Side-chain changes in a minibinder against Syd

The target is protein Syd from Alteromonas mediterranea.

Target sequence: MALTISAQLDKFVSSYVEHAKGEGLKIAFDSEWPSPCYEETAKDGELVEWAPKRQSPPLSFNNVEDALSLKLHADYCCYFTTYYSDNLKAKAPQGDCELLQVFNREDFERLQQNLIGHLLMKQRLNQAPTLFFGLTDEEDFILTVINETGEVALEQVGQAPTQILANSLAEFIEQLSPLNA

Starting binder sequence: MMKLFDEEERKEVLEDFKKALREFLEKLDFSEEIIDYIVDVYGDFVSDVLNGKIMNKQERKSFKIVFFNFGLKEYFDLLDRYADAVMEEKRRR

Every structure and binding change we discuss is a computational prediction rather than a laboratory observation.

We begin with Tyr42Leu + Val66Gly. Were the binder to take on this pair, predicted binding would fall far below that of the starting design, our baseline. In the binder's second helix, Tyr42 hydrogen bonds to the target's Asn114 and the backbone of its Gln113. Leucine has no hydroxyl and finds no lasting contact. In the third helix, Val66 rests against the same Asn114, while glycine offers only a backbone hydrogen bond and tends to destabilize helices. Either mutation could account for the loss, and we keep neither.

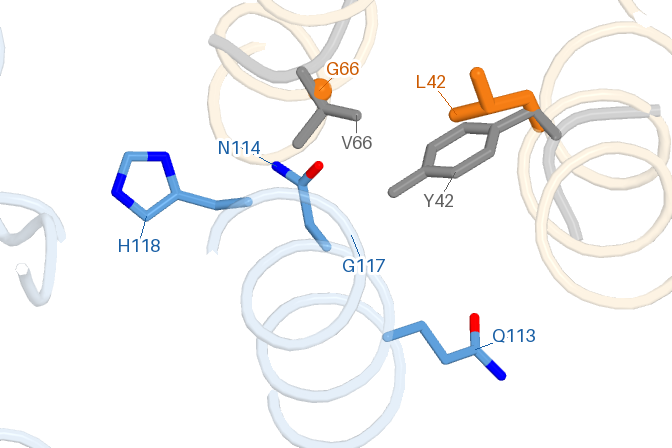
Tyr42Leu + Val66Gly near target Gln113 and Asn114, with old side chains in gray, new ones in orange and target residues in blue. Each close-up shows one of several predicted models, with close polar atoms joined by dashes; only those that persist from model to model count as bonds in the text.

Next comes Tyr37Trp + Tyr42Leu + Met55His + Phe70Val. Computed binding after these mutations is far weaker, so the baseline stands. Tryptophan spreads over the target's Gln113, Ile116 and Leu120, histidine adds a hydrogen bond to its Asp30, and valine still touches its Met121. But binder position 42 again loses its hydrogen bonds. Two large losses sharing Tyr42Leu suggest that the tyrosine matters, although neither isolates it.

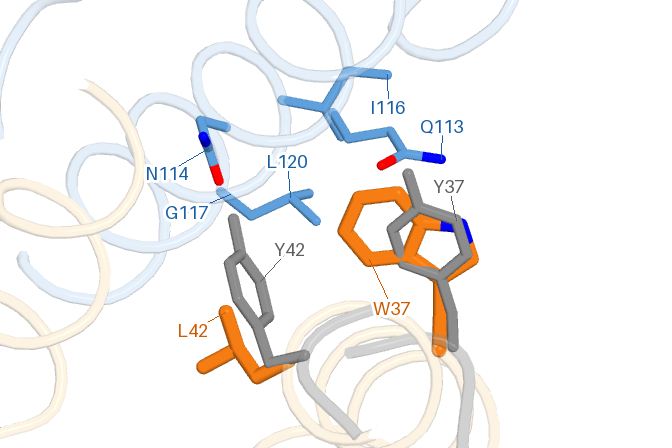
Tyr37Trp + Tyr42Leu beside target Gln113, Asn114, Ile116 and Leu120.

Computationally, the candidate carrying Phe63Tyr + Asn69Thr binds better than the baseline, and replaces it. Both positions lie in the third helix. Tyrosine sits against the target's Arg110 and Asn114 as phenylalanine does, and its hydroxyl may suit those polar neighbors. Threonine keeps asparagine's contact with target Met121 but gives up hydrogen bonds to His118 and the Gly158 backbone. These contacts do not readily explain the gain.

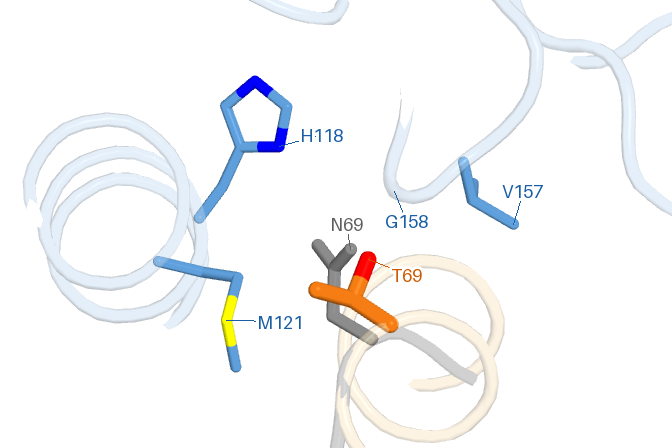
Asn69Thr among target His118, Met121, Val157 and Gly158.

Carrying Asn56Gln + Gln58Arg, the binder probably attaches less firmly, according to the prediction, and we leave the pair behind. The binder's loop residue Asn56 hydrogen bonds to the backbone of target Ala28, whereas the longer glutamine only grazes that stretch. In the third helix, arginine trades Gln58's hydrogen bonds with target Asp107 and the Gln101 backbone for one with target Tyr38. The new contacts may not repay the lost ones.

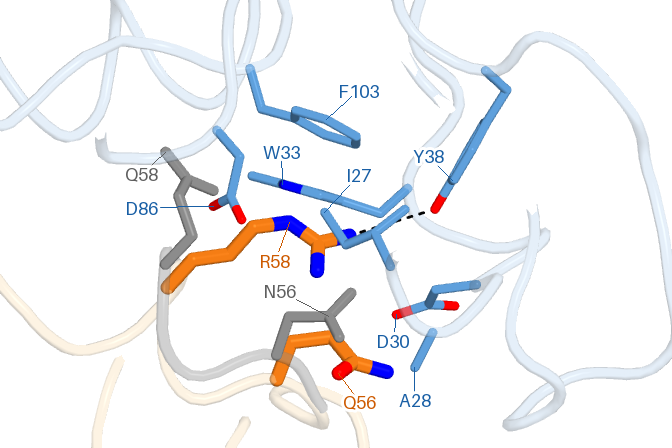
Asn56Gln + Gln58Arg with target Ile27, Ala28, Tyr38 and Phe103.

Val41Gln + Arg93Asn leaves the modelled hold on the target looser, so the baseline stays. Val41, in the second helix, lies against target Gln113, and glutamine turns that contact into a hydrogen bond. At the binder's tail, asparagine loses Arg93's backbone hydrogen bond with target Lys43. A new hydrogen bond need not pay off, since polar groups must shed water to form it, but either mutation could be responsible here.

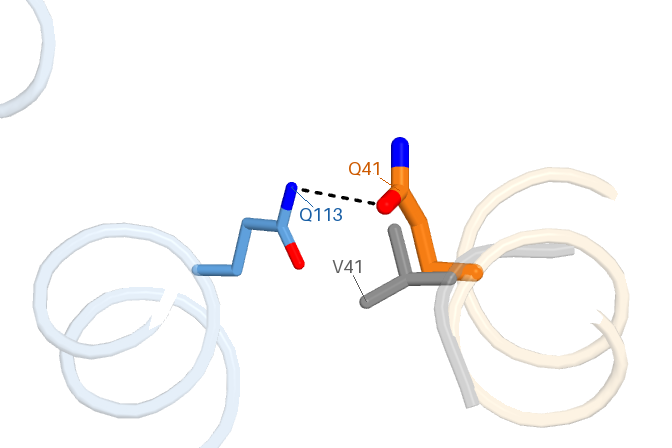
Val41Gln next to target Gln113.

In the calculations, Leu28Glu + Met55Leu + Phe68Arg + Thr69Asp appears to boost binding, and all four enter the baseline. In the third helix, Phe68 simply leans on target Glu139, while arginine forms salt bridges with both Glu139 and Asp140, a natural match for this acidic loop. Next door, aspartate restores a hydrogen bond to target His118. In the first helix, Glu28 preserves leucine's contacts with target Met121 and Arg124, and the binder's loop residue Leu55 reaches target Asp44 as well as Asp30. The new polar pairings are a plausible explanation, though the credit belongs to the group.

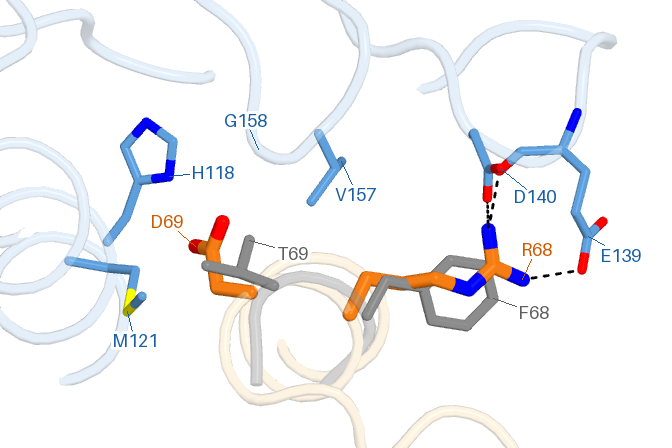
Phe68Arg + Thr69Asp facing target His118, Met121, Glu139 and Asp140.

Were the binder to adopt Asp69Met + Arg91Ser, we would expect a slight loss of binding, so we do not carry them forward. Methionine touches target Met121 and Val157 but drops the hydrogen bond to His118. In the fourth helix, serine stays against target Gly45 without arginine's hydrogen bond to its backbone. Either missing bond might explain the small cost.

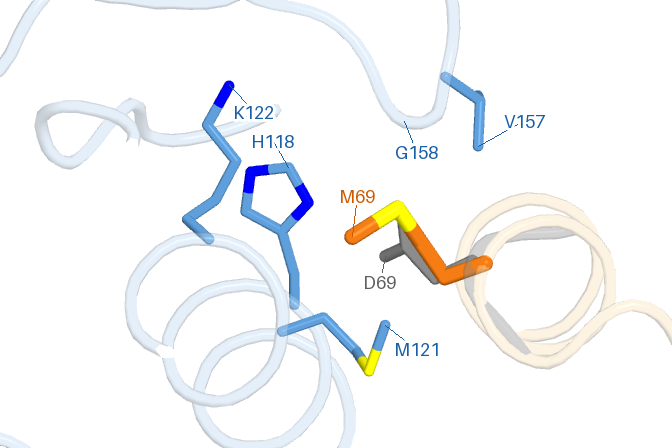
Asp69Met near target His118, Met121 and Val157.

Predicted binding after Glu28Phe + Asn56Met is about the same, and the baseline is unchanged. Phenylalanine covers target Met121, Arg124 and Leu125, and methionine settles against target Ile27, Asp30 and Trp33. Each position also gives up a hydrogen bond involving backbone, so the added packing may merely balance what is lost.

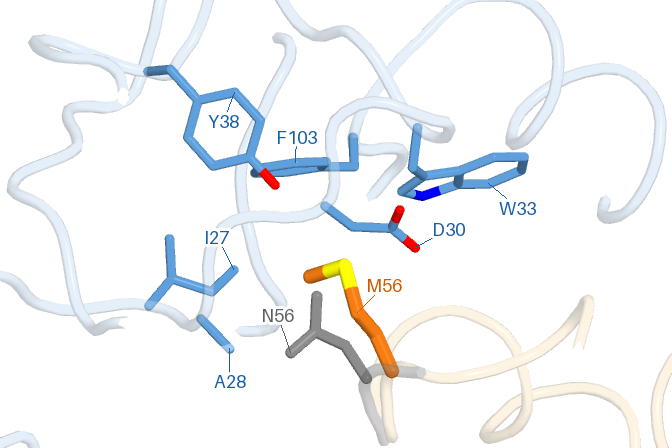
Asn56Met beside target Ile27, Ala28, Asp30 and Trp33.

Computationally, the candidate with Lys61Arg + Tyr63Asn + Met87Tyr + Arg91Gln binds comparably to the baseline, which we retain. In the third helix, arginine preserves lysine's salt bridge to target Glu98, while asparagine still touches target Arg110 and hydrogen bonds to Asn114. The two new fourth-helix residues only brush target Gly45, where their predecessors sit snugly. This suggests some tolerance both there and at binder position 63.

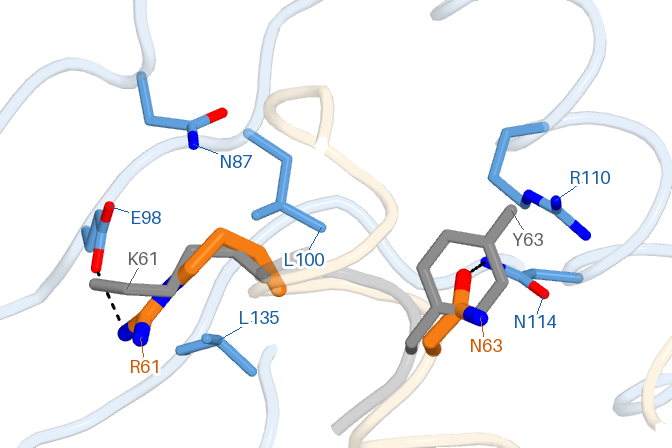
Lys61Arg + Tyr63Asn with target Glu98, Arg110, Asn114 and Leu135.

Carrying Asp29Gly + Gln58Arg, the binder is expected to attach about as firmly, and again the baseline stays. In the loop after the first helix, glycine makes a backbone hydrogen bond to target Arg124, which aspartate hardly reaches. Arginine once more swaps a hydrogen bond with target Asp107 for one with target Tyr38. That hints that Asn56Gln contributes to the probable loss we saw earlier, though the baselines differ.

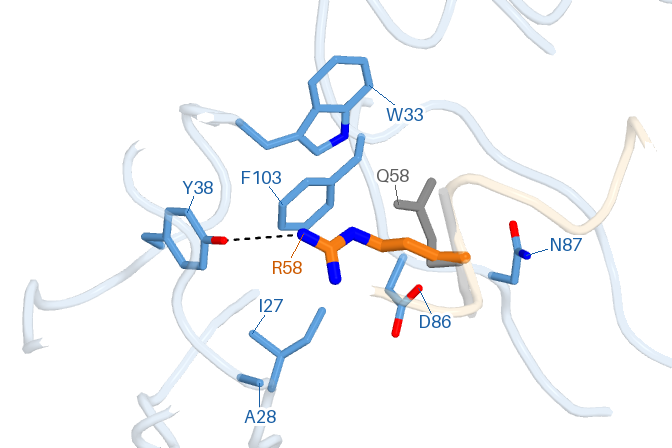
Gln58Arg among target Ile27, Tyr38, Asp86 and Phe103.

Ile38Leu + Glu59Ala leaves the predicted hold slightly tighter, and this candidate becomes the baseline. In the second helix, leucine nestles against target Leu120, which isoleucine only skims. In the third, alanine keeps the contact with target Trp33 while removing a negative charge close to target Asp30. Closer hydrophobic packing and less repulsion both make sense, and we cannot separate their effects.

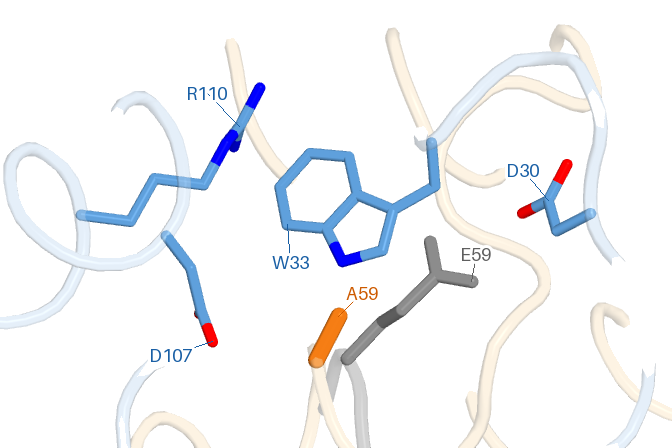
Glu59Ala near target Asp30 and Trp33.

In the calculations, Ala59Val + Ser62Leu + Val66Leu + Asp69Ala appears to compromise binding, so we set it aside. All four sit in the third helix. Valine stays on target Trp33, and both leucines touch more of the target helix around Asn114. Yet the binder loses the hydrogen bonds from Ser62 to target Asn114, from Asp69 to target His118, and from Tyr42 to the target's Gln113 backbone. Greasy bulk seems a poor substitute for this polar network.

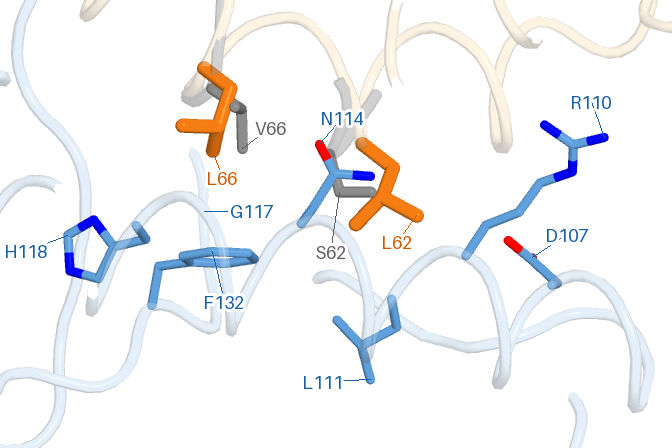
Ser62Leu + Val66Leu against target Arg110, Asn114, His118 and Phe132.

Were the binder to take on Phe30Ile + Gln58Met, the computed result would be a loss of binding, so neither is kept. From its loop, the binder's Phe30 lies across target Leu120, Met121 and Arg124, a patch the smaller isoleucine scarcely reaches. Methionine fits against target Asp86, Phe103 and Asp107 but lacks glutamine's hydrogen bonds to Asn87, Asp107 and the Gln101 backbone. Both changes could plausibly cost something.

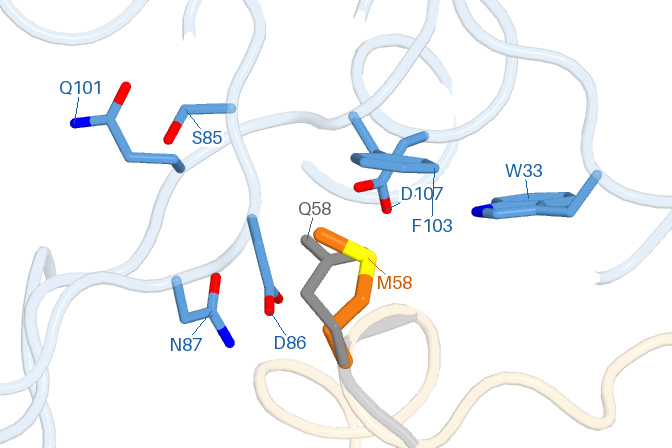
Gln58Met with target Asp86, Asn87, Gln101, Phe103 and Asp107.

Modelled binding after Lys61Ser + Asp69Glu is essentially the same, and the baseline holds. Serine gives up the salt bridge to target Glu98 and hydrogen bonds to target Asn87 instead, so that bridge looks replaceable. Glutamate keeps aspartate's hydrogen bond to target His118, although its charge comes close to the target's Glu155.

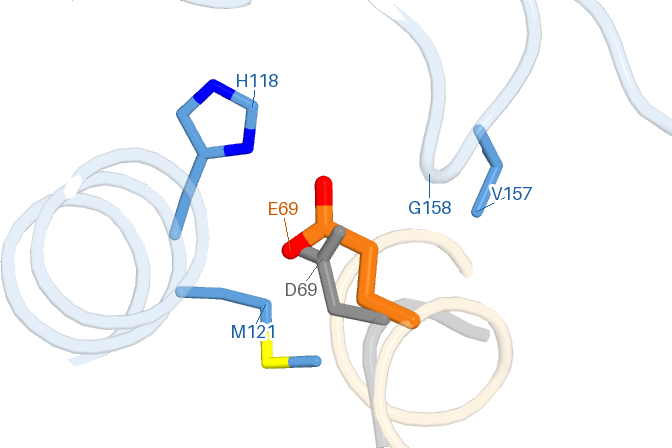
Asp69Glu beside target His118, Met121 and Val157.

Computationally, the candidate carrying Met2Leu + Gln58Arg + Ser62Pro + Asp69Glu binds on a par with the baseline and does not replace it. Binder position 2 makes no stable contact either way. Arginine now forms salt bridges with target Asp86 and Asp107 in place of glutamine's hydrogen bonds. Proline rests on target Asn114 and Phe132 without serine's hydrogen bond, and glutamate again holds target His118. Gains and losses may simply cancel.

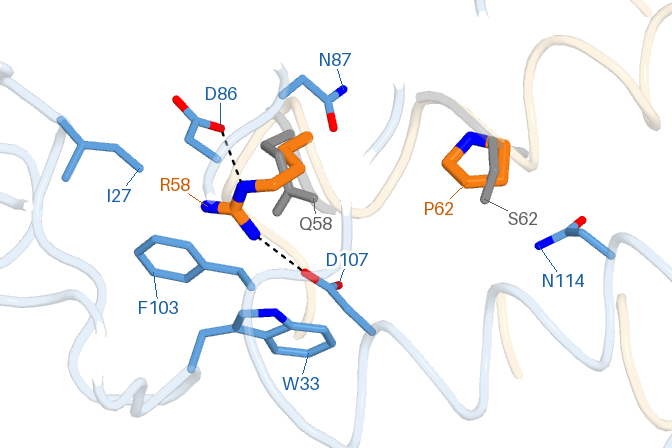
Gln58Arg + Ser62Pro near target Asp86, Asn87, Asp107 and Asn114.

The best design overall therefore differs from the start by Leu28Glu + Ile38Leu + Met55Leu + Glu59Ala + Phe63Tyr + Phe68Arg + Asn69Asp. It is predicted to bind far better than the starting design, and its interface is modelled with confidence.

Its sequence is: MMKLFDEEERKEVLEDFKKALREFLEKEDFSEEIIDYLVDVYGDFVSDVLNGKILNKQARKSYKIVFRDFGLKEYFDLLDRYADAVMEEKRRR

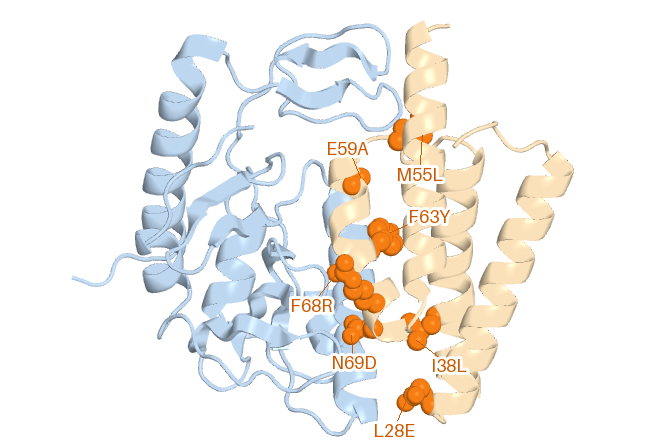
The whole complex, with the target in pale blue, the binder in pale orange and side chains that differ from the start as orange spheres.

So what does Syd want from a binder? Mostly we must infer it, because these mutations come in groups. Along the target helix bearing Gln113, Asn114 and His118, the predictions favor hydrogen-bonding partners: the binder's Tyr42 and an acidic residue at 69, with compact Ser62 and Val66 between them and Tyr63 bonding to target Arg110. Where that helix turns hydrophobic, at Leu120 and Met121, they favor the binder's aromatic Phe30 and aliphatic Leu38. The binder's Ile65, never varied, covers target Phe132, Leu135 and Ile142.

Around the target's acidic loops, the predictions favor binder Arg68 opposite Glu139 and Asp140, and a small uncharged residue at 59 near target Asp30. Binder position 58 suits a polar side chain, glutamine or in some combinations arginine, while 28, 61 and 63 appear more forgiving. The predictions argue against replacing the binder's Tyr42 with leucine, and against combinations that shrink its Phe30 or trade the hydrogen bonds at both 62 and 69 for hydrophobic side chains.